Nanobody variants against a DUF2442 domain-containing protein

The target is a bacterial DUF2442 domain-containing protein: MFYPRIKDVKPLKDYTLIVAFDNGQIKKYDMRPLIAMPPFDILKDPLLFSMARVEAGGYGISWSDELDLSEYELWEHGELIANADAPPEG

The starting nanobody, numbered sequentially rather than by an antibody scheme, is: QVQLQESGGGLVQPGGSLRLSCAASGFKDNFWEESWVRQAPGEGREWVSDIDYDGGNKYYADSVKGRFTIARDNVKNTLYLLMDSLKSDDTAVYYCARYLLFPQSGIAVNYWGQGTQVTVSS

Modelled complex:
């Protein structure tokens, strides 16, 4: 299965991830259901949540060696909100 | 589909005040960073002010600092620019914009309004 690779991630204070994919799509992903339960519940600490990073190759987002989400999860369950290639209105 | 529409421009004397509004429609989320940008006749665009998506930080160009105030009402989905002590140099078309910027990758997504004219003349 080929899913777009992740190019960047922006964690927000309300536990939303804004995820940029290499096909130009921007999706949001709501972490609140996951942080309600182990193992993601440690991310209720906003400092830890803010440390989200894209894994090498763009196959996931991680907070630690043992705490990550795949590009599949973010792509399949994220909501499309924008395209990076959309022209500005002048 | 999304749209930004500015209003509140007009003709004002030096030292006067105006409030600009930017109504957003079709946006379902409040994670957008927002800015005001202006363009005087025959010149390039000049950044005026930014506000973070949560309203926590506000930024101003040196040319307007202390005279202009940016504000956002997330319930009304409206961005404001309160302009005091207006000078002739403030004459321009003022645009609002919503954007997402990913600093590490340089990816940017921008939406722009159509602009509102502000004219400061005696």

All structures and binding effects here are computed predictions, with no experimental measurements behind them.

1. Binder Asp29 forms a salt bridge with target Lys28, Ile107 touches target Lys7, and Phe102 rests against target Asp8, Val9, Lys10, Ile18, Ala20 and Ile26. Is it true that p.Asp29Ser, p.Phe102Tyr and p.Ile107Val together would favor binding? No, they are predicted to disfavor it. No reliable complex emerges, and no single mutation can be blamed. The starting sequence remains the working design.

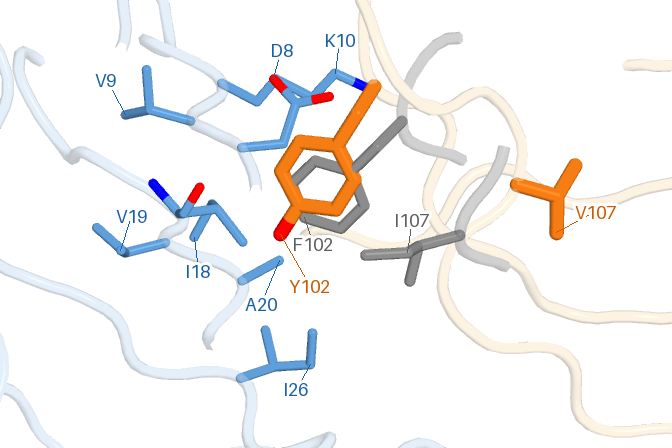
Binder p.Phe102Tyr and p.Ile107Val near target Val9, Ile18 and Ile26, with old side chains gray, new ones orange and target residues blue. Throughout, dashed lines are the polar contacts of just the one model drawn; the discussion ignores those that don't recur across predictions.

2. Would p.Asp54Tyr, which replaces the binder's salt bridge partner for target Lys13, weaken binding? No, predicted binding is about the same. Tyrosine leans against that lysine, perhaps trading charge pairing for comparable packing. The mutation is not kept.

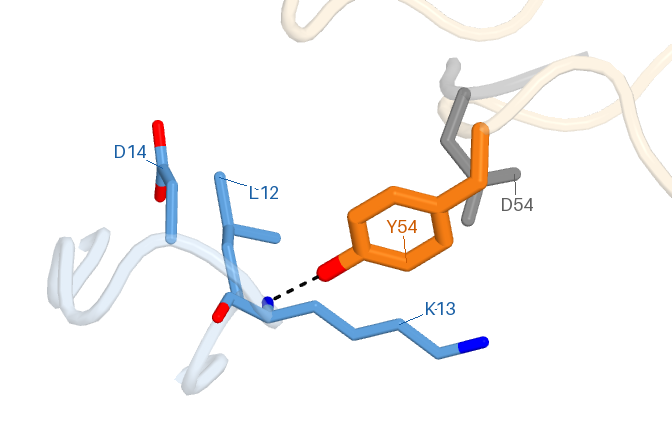
Binder p.Asp54Tyr beside target Leu12, Lys13 and Asp14.

3. Binder Tyr53 touches target Leu12 and hydrogen-bonds to the backbone of target Lys13. Is p.Tyr53Met an upgrade? No, it is a predicted sidegrade and is set aside. Methionine finds no lasting contact, but a new salt bridge from binder Lys28 to target Glu79 may compensate.

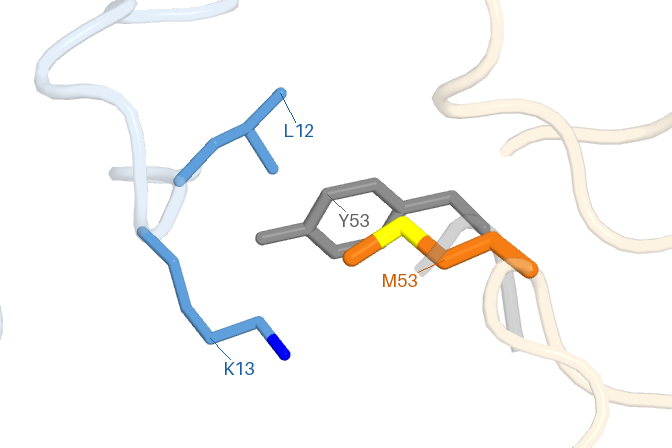
Binder p.Tyr53Met beside target Leu12 and Lys13.

4. Will the target be held less tightly after p.Asp29Tyr, p.Tyr53Val and p.Phe102Asn, which change the binder's partners for target Lys28, Leu12 and the patch around Ile18, respectively? Yes, less tightly by prediction, so they are dropped. The binding arrangement is uncertain. Polar asparagine plausibly suits that largely nonpolar patch poorly, though its effect is not isolated.

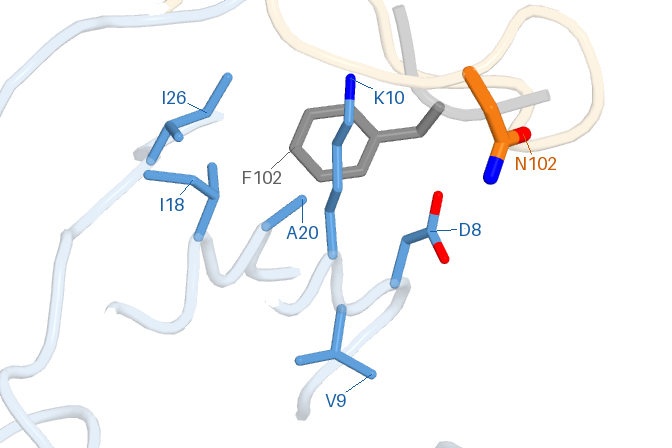
Binder p.Phe102Asn among target Val9, Ile18, Ala20 and Ile26.

5. Would you expect p.Asp29Glu, lengthening the acid paired with target Lys28, to help the binder engage? No, modelled engagement seems unaffected, and aspartate stays. Glutamate keeps the salt bridge and adds packing against target Lys28 and Ile81, but approaches target Glu79, whose like charge may cancel the gain.

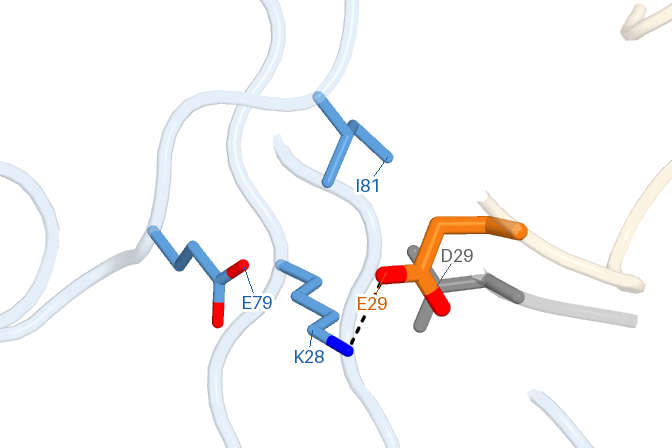
Binder p.Asp29Glu with target Lys28, Glu79 and Ile81.

6. Binder Ala108 only grazes target Ala84. Is it true that p.Ala108Ile would favor binding? No, predicted binding is essentially unchanged. Isoleucine makes no consistent target contact, so its extra bulk apparently goes unused. The working design stands.

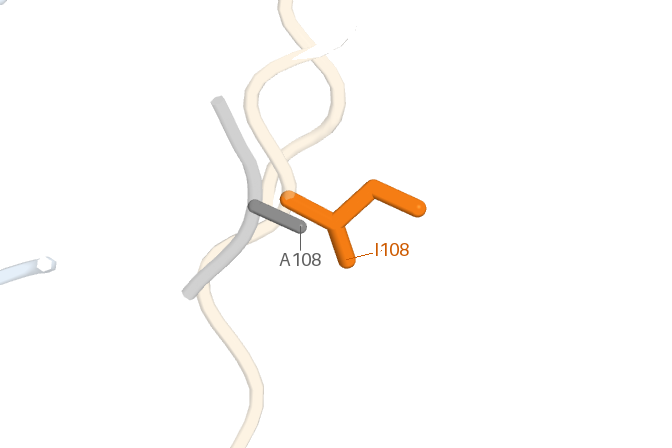
Binder p.Ala108Ile, with no target residue close enough to draw.

7. Is p.Asn110Arg an upgrade, given that binder Asn110 merely brushes target Pro88? No, more of a sidegrade by prediction, and it is not adopted. Arginine finds no steady partner, which probably leaves its charge with little to contribute.

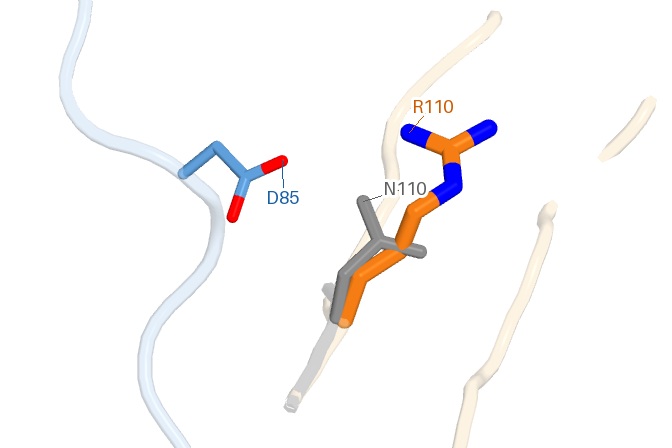
Binder p.Asn110Arg near target Asp85.

8. Binder Leu101 hydrogen-bonds through its backbone to target Lys10, Phe102 covers the target's Ile18 patch, and Tyr111 skims target Ala82. Would a variant with p.Leu101Thr, p.Phe102Ile and p.Tyr111Ala bind less well? Yes, it is predicted to, and it is discarded. No dependable structure is available to inspect. Branched isoleucine may be a poor substitute for a flat ring, but the other mutations could also matter.

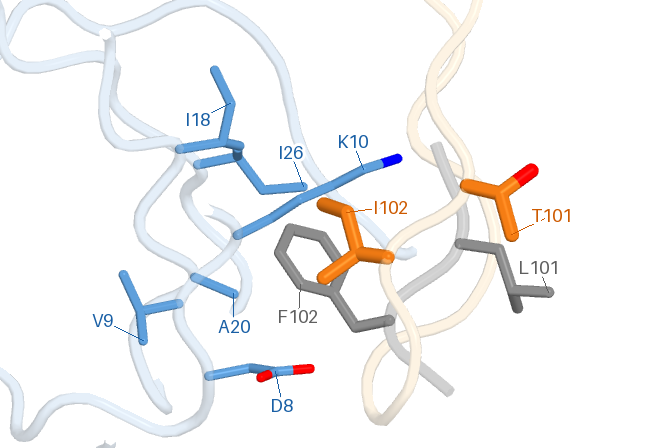
Binder p.Phe102Ile and p.Leu101Thr near target Val9, Lys10 and Ile18.

9. Will binding loosen after p.Phe102Ala alone removes the binder's ring from that same patch? Yes, looser binding is predicted, so phenylalanine stays. The binder can no longer be placed with confidence, suggesting that the ring is an anchor that a methyl group cannot replace.

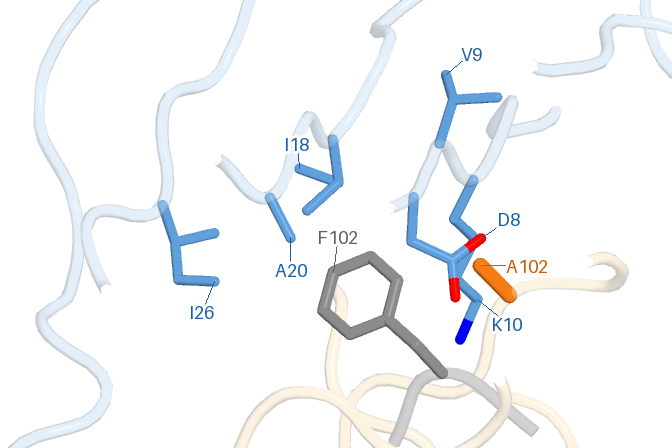
Binder p.Phe102Ala among target Val9, Ile18, Ala20 and Ile26.

10. Would you expect p.Asn110Val to help, where the binder's asparagine scarcely reaches target Pro88? Yes, it is predicted to help, and this variant becomes the working design. Valine itself has no stable target contact. Binder Leu100 and Gln104 gain packing against target Ile26 and Asp8, while binder Ser105, Ile107 and Val109 lose packing against target Asp8, Lys7 and Ile26, respectively. The benefit may come indirectly, from reshaping the CDR3 loop that carries these residues.

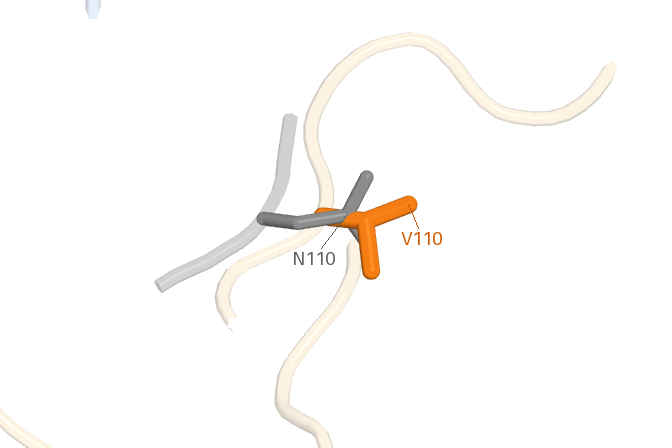
Binder p.Asn110Val, with no target residue near enough to show.

11. Is it true that p.Phe102Arg, replacing the binder's ring over target Val9, Ile18 and Ile26, would favor binding? No, it is predicted to disfavor binding strongly and is rejected. No credible complex results. A positive charge is probably costly to bury against nonpolar side chains, especially beside target Lys10.

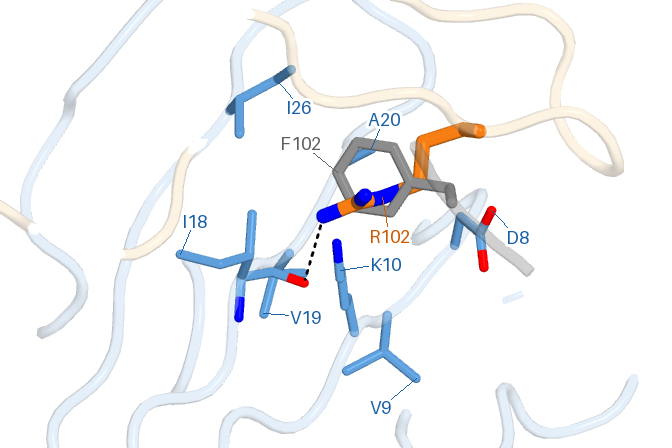
Binder p.Phe102Arg among target Asp8, Lys10, Ile18 and Ile26.

12. Binder Asp29 pairs with target Lys28, Phe31 contacts target Leu12, Ile18 and Ile81, and Pro103 lies against target Val9. Would p.Asp29Ala, p.Phe31Trp and p.Pro103Arg together weaken binding? Yes, predicted binding is far poorer, and none is kept. The geometry is unresolved, so a lost salt bridge, crowding by tryptophan and lost proline rigidity all remain possible causes.

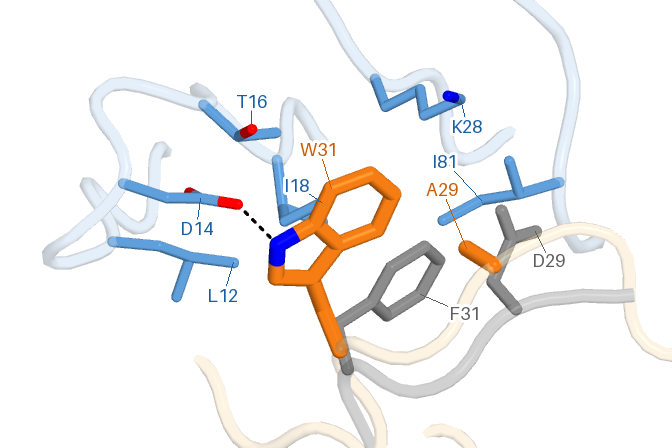
Binder p.Phe31Trp and p.Asp29Ala near target Leu12, Ile18, Lys28 and Ile81.

13. Is p.Tyr53Phe an upgrade on the binder tyrosine that meets target Leu12 and the Lys13 backbone? No, it is a computed sidegrade, so tyrosine stays. Phenylalanine lacks the hydrogen-bonding hydroxyl and holds no persistent contact, suggesting that this position contributes little.

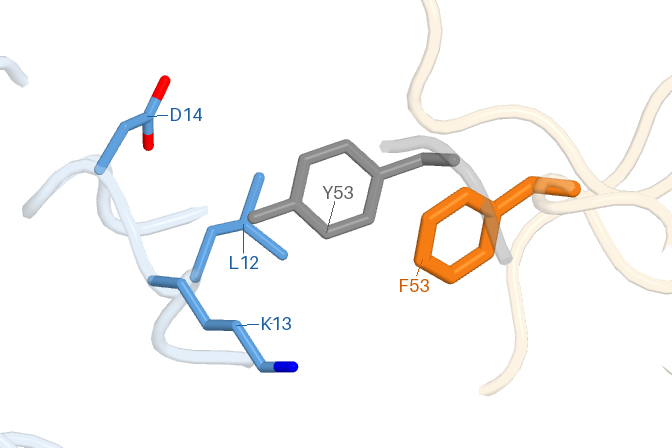
Binder p.Tyr53Phe beside target Leu12, Lys13 and Asp14.

14. Will the target be bound less tightly after p.Phe102Tyr adds a hydroxyl to the binder's ring on the Ile18 patch? Yes, far less tightly by prediction, and the variant is dropped. No trustworthy arrangement emerges. The site may have neither room nor a hydrogen-bond partner for the hydroxyl, so being aromatic appears insufficient.

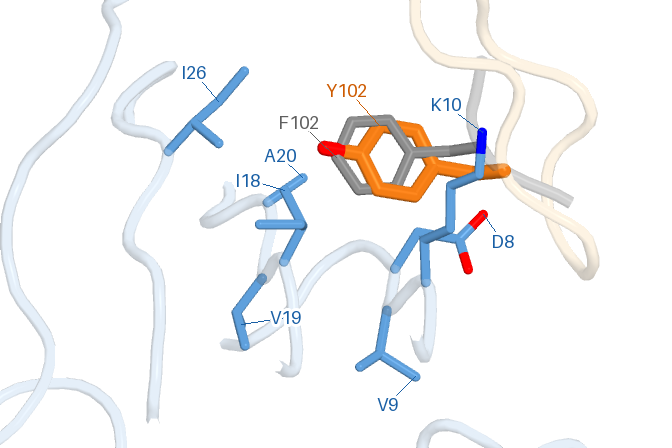
Binder p.Phe102Tyr among target Val9, Ile18, Ala20 and Ile26.

15. Binder Glu33 forms a salt bridge with target Lys10, Tyr53 meets target Leu12 and Lys13, and Gln104 touches target Asp8, bonding to it through the binder backbone. Would you expect p.Glu33Asp, p.Tyr53Trp and p.Gln104Asn to help? No, predicted engagement is about the same, and the working design stands. Aspartate keeps the bridge, tryptophan retains only the Leu12 contact, and asparagine adds a hydrogen bond to Asp8. Binder Pro103 and Ser105 gain packing against target Lys10 and Asp8, so gains and losses may balance.

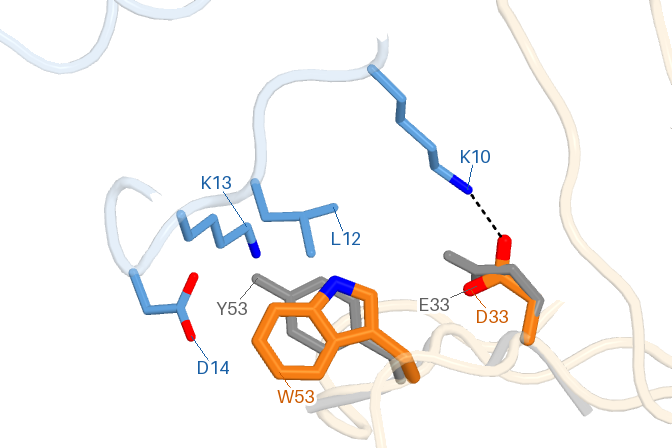
Binder p.Tyr53Trp and p.Glu33Asp near target Lys10, Leu12 and Lys13.

16. Binder Glu33 and Asp54 pair with target Lys10 and Lys13, while Ser105 hydrogen-bonds to target Asp8. Is it true that p.Glu33Trp, p.Asp54Gln and p.Ser105Asn would favor binding? No, they are predicted to disfavor it heavily and are discarded. No convincing complex forms. Since binder position 54 tolerates losing its charge to tyrosine, suspicion falls more on the other mutations, although neither is tested alone.

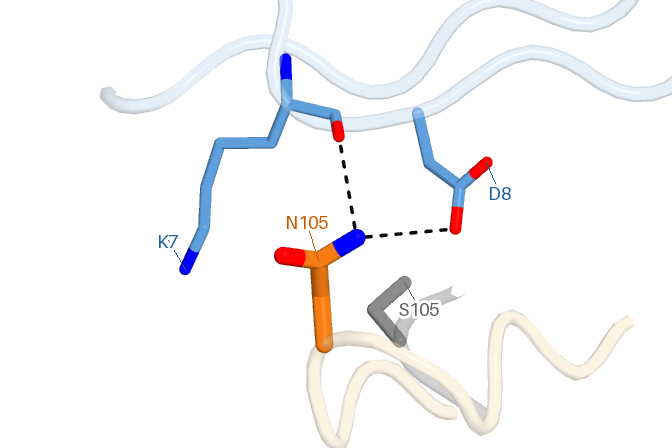
Binder p.Ser105Asn beside target Lys7 and Asp8.

17. Binder Phe31 contacts target Leu12, Ile18 and Ile81, while the backbones of binder Leu101 and Gln104 bond to target Lys10 and Asp8. Would a variant with p.Phe31Val, p.Leu101Thr and p.Gln104Asn bind less well? No, it is predicted to bind better and becomes the working design. Valine keeps the Leu12 and Ile18 contacts, threonine preserves the backbone bond, and asparagine adds a hydrogen bond to Asp8. Binder Asp29 loses its salt bridge to target Lys28. The overall fit may improve, but this variant cannot apportion the credit.

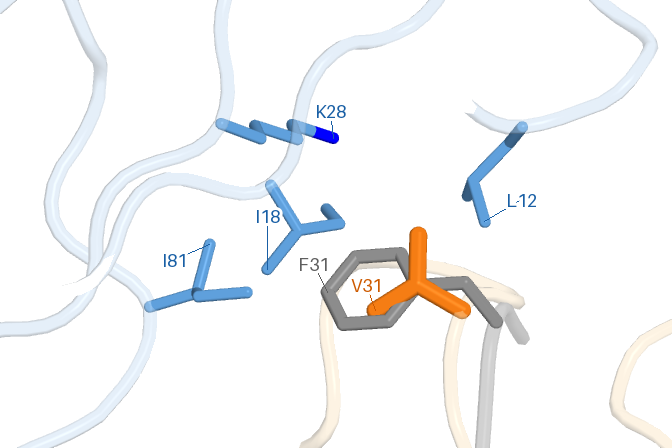
Binder p.Phe31Val with target Leu12, Ile18, Lys28 and Ile81.

18. Is p.Ala108Leu an upgrade, with binder Ala108 now lightly brushing target Ile26 and Ala84? Yes, a predicted upgrade, which joins the working design. Leucine's backbone hydrogen-bonds to that of target Asp85, while binder Phe102 loses a contact with target Val19. Leucine may encourage a useful loop shape. Isoleucine's lack of effect here could reflect its different branching or the different surrounding sequence.

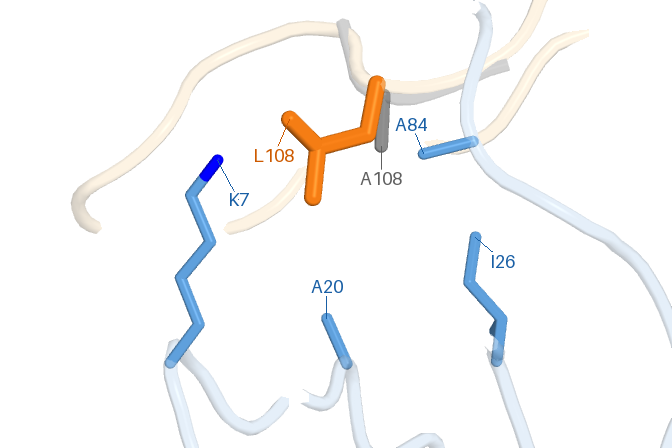
Binder p.Ala108Leu near target Lys7, Ala20, Ile26 and Ala84.

19. Will the target be held less tightly after p.Thr101Leu, at the binder residue whose backbone bonds to target Lys10? Yes, much less tightly by prediction, so threonine stays. The backbone bond survives, but binder Glu33 loses its salt bridge to that lysine, and binder Phe102 and Asn104 lose packing against target Val9 and Asp8. New packing by binder Ser105, Ile107 and Val109 against target Asp8, Lys7 and Ala84 apparently cannot compensate. In this background, the smaller, polar threonine probably helps seat its neighbors.

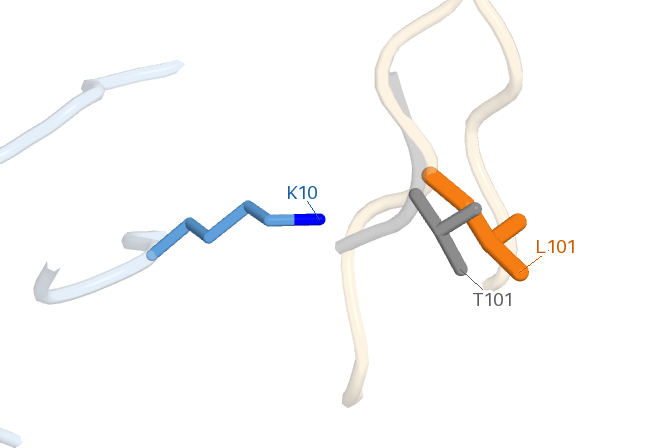
Binder p.Thr101Leu beside target Lys10.

The best design overall carries p.Phe31Val, p.Leu101Thr, p.Gln104Asn, p.Ala108Leu and p.Asn110Val, and is predicted to bind far better than the start: QVQLQESGGGLVQPGGSLRLSCAASGFKDNVWEESWVRQAPGEGREWVSDIDYDGGNKYYADSVKGRFTIARDNVKNTLYLLMDSLKSDDTAVYYCARYLTFPNSGILVVYWGQGTQVTVSS

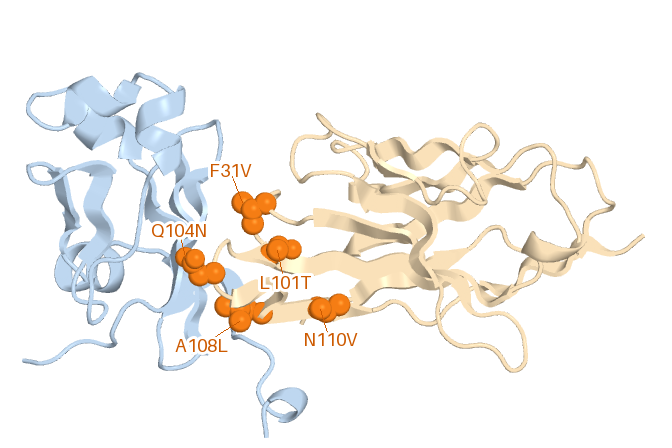
The final complex, with the target pale blue, the binder pale orange and side chains that differ from the start as orange spheres.

What does this target want from a binder? Above all, the predictions favor phenylalanine at binder position 102, lying across the target strands that carry Val9, Ile18, Ala20 and Ile26. They favor threonine beside it at 101, with small polar residues at 104 and 105 hydrogen-bonding to target Asp8. Leucine at 108 and valine at 110 also help, perhaps through loop shape, since both bond to target Asp85 through their backbones in the final model.

Around this core, the favored design has a nonpolar residue at binder position 31 against target Leu12 and Ile18, and an acid at 33 facing target Lys10. Binder positions 53 and 54 appear more forgiving, and the salt bridge from 29 seems dispensable. The predictions argue against making position 102 small, charged or more polar, even by a hydroxyl, and against returning leucine to 101 in the final loop.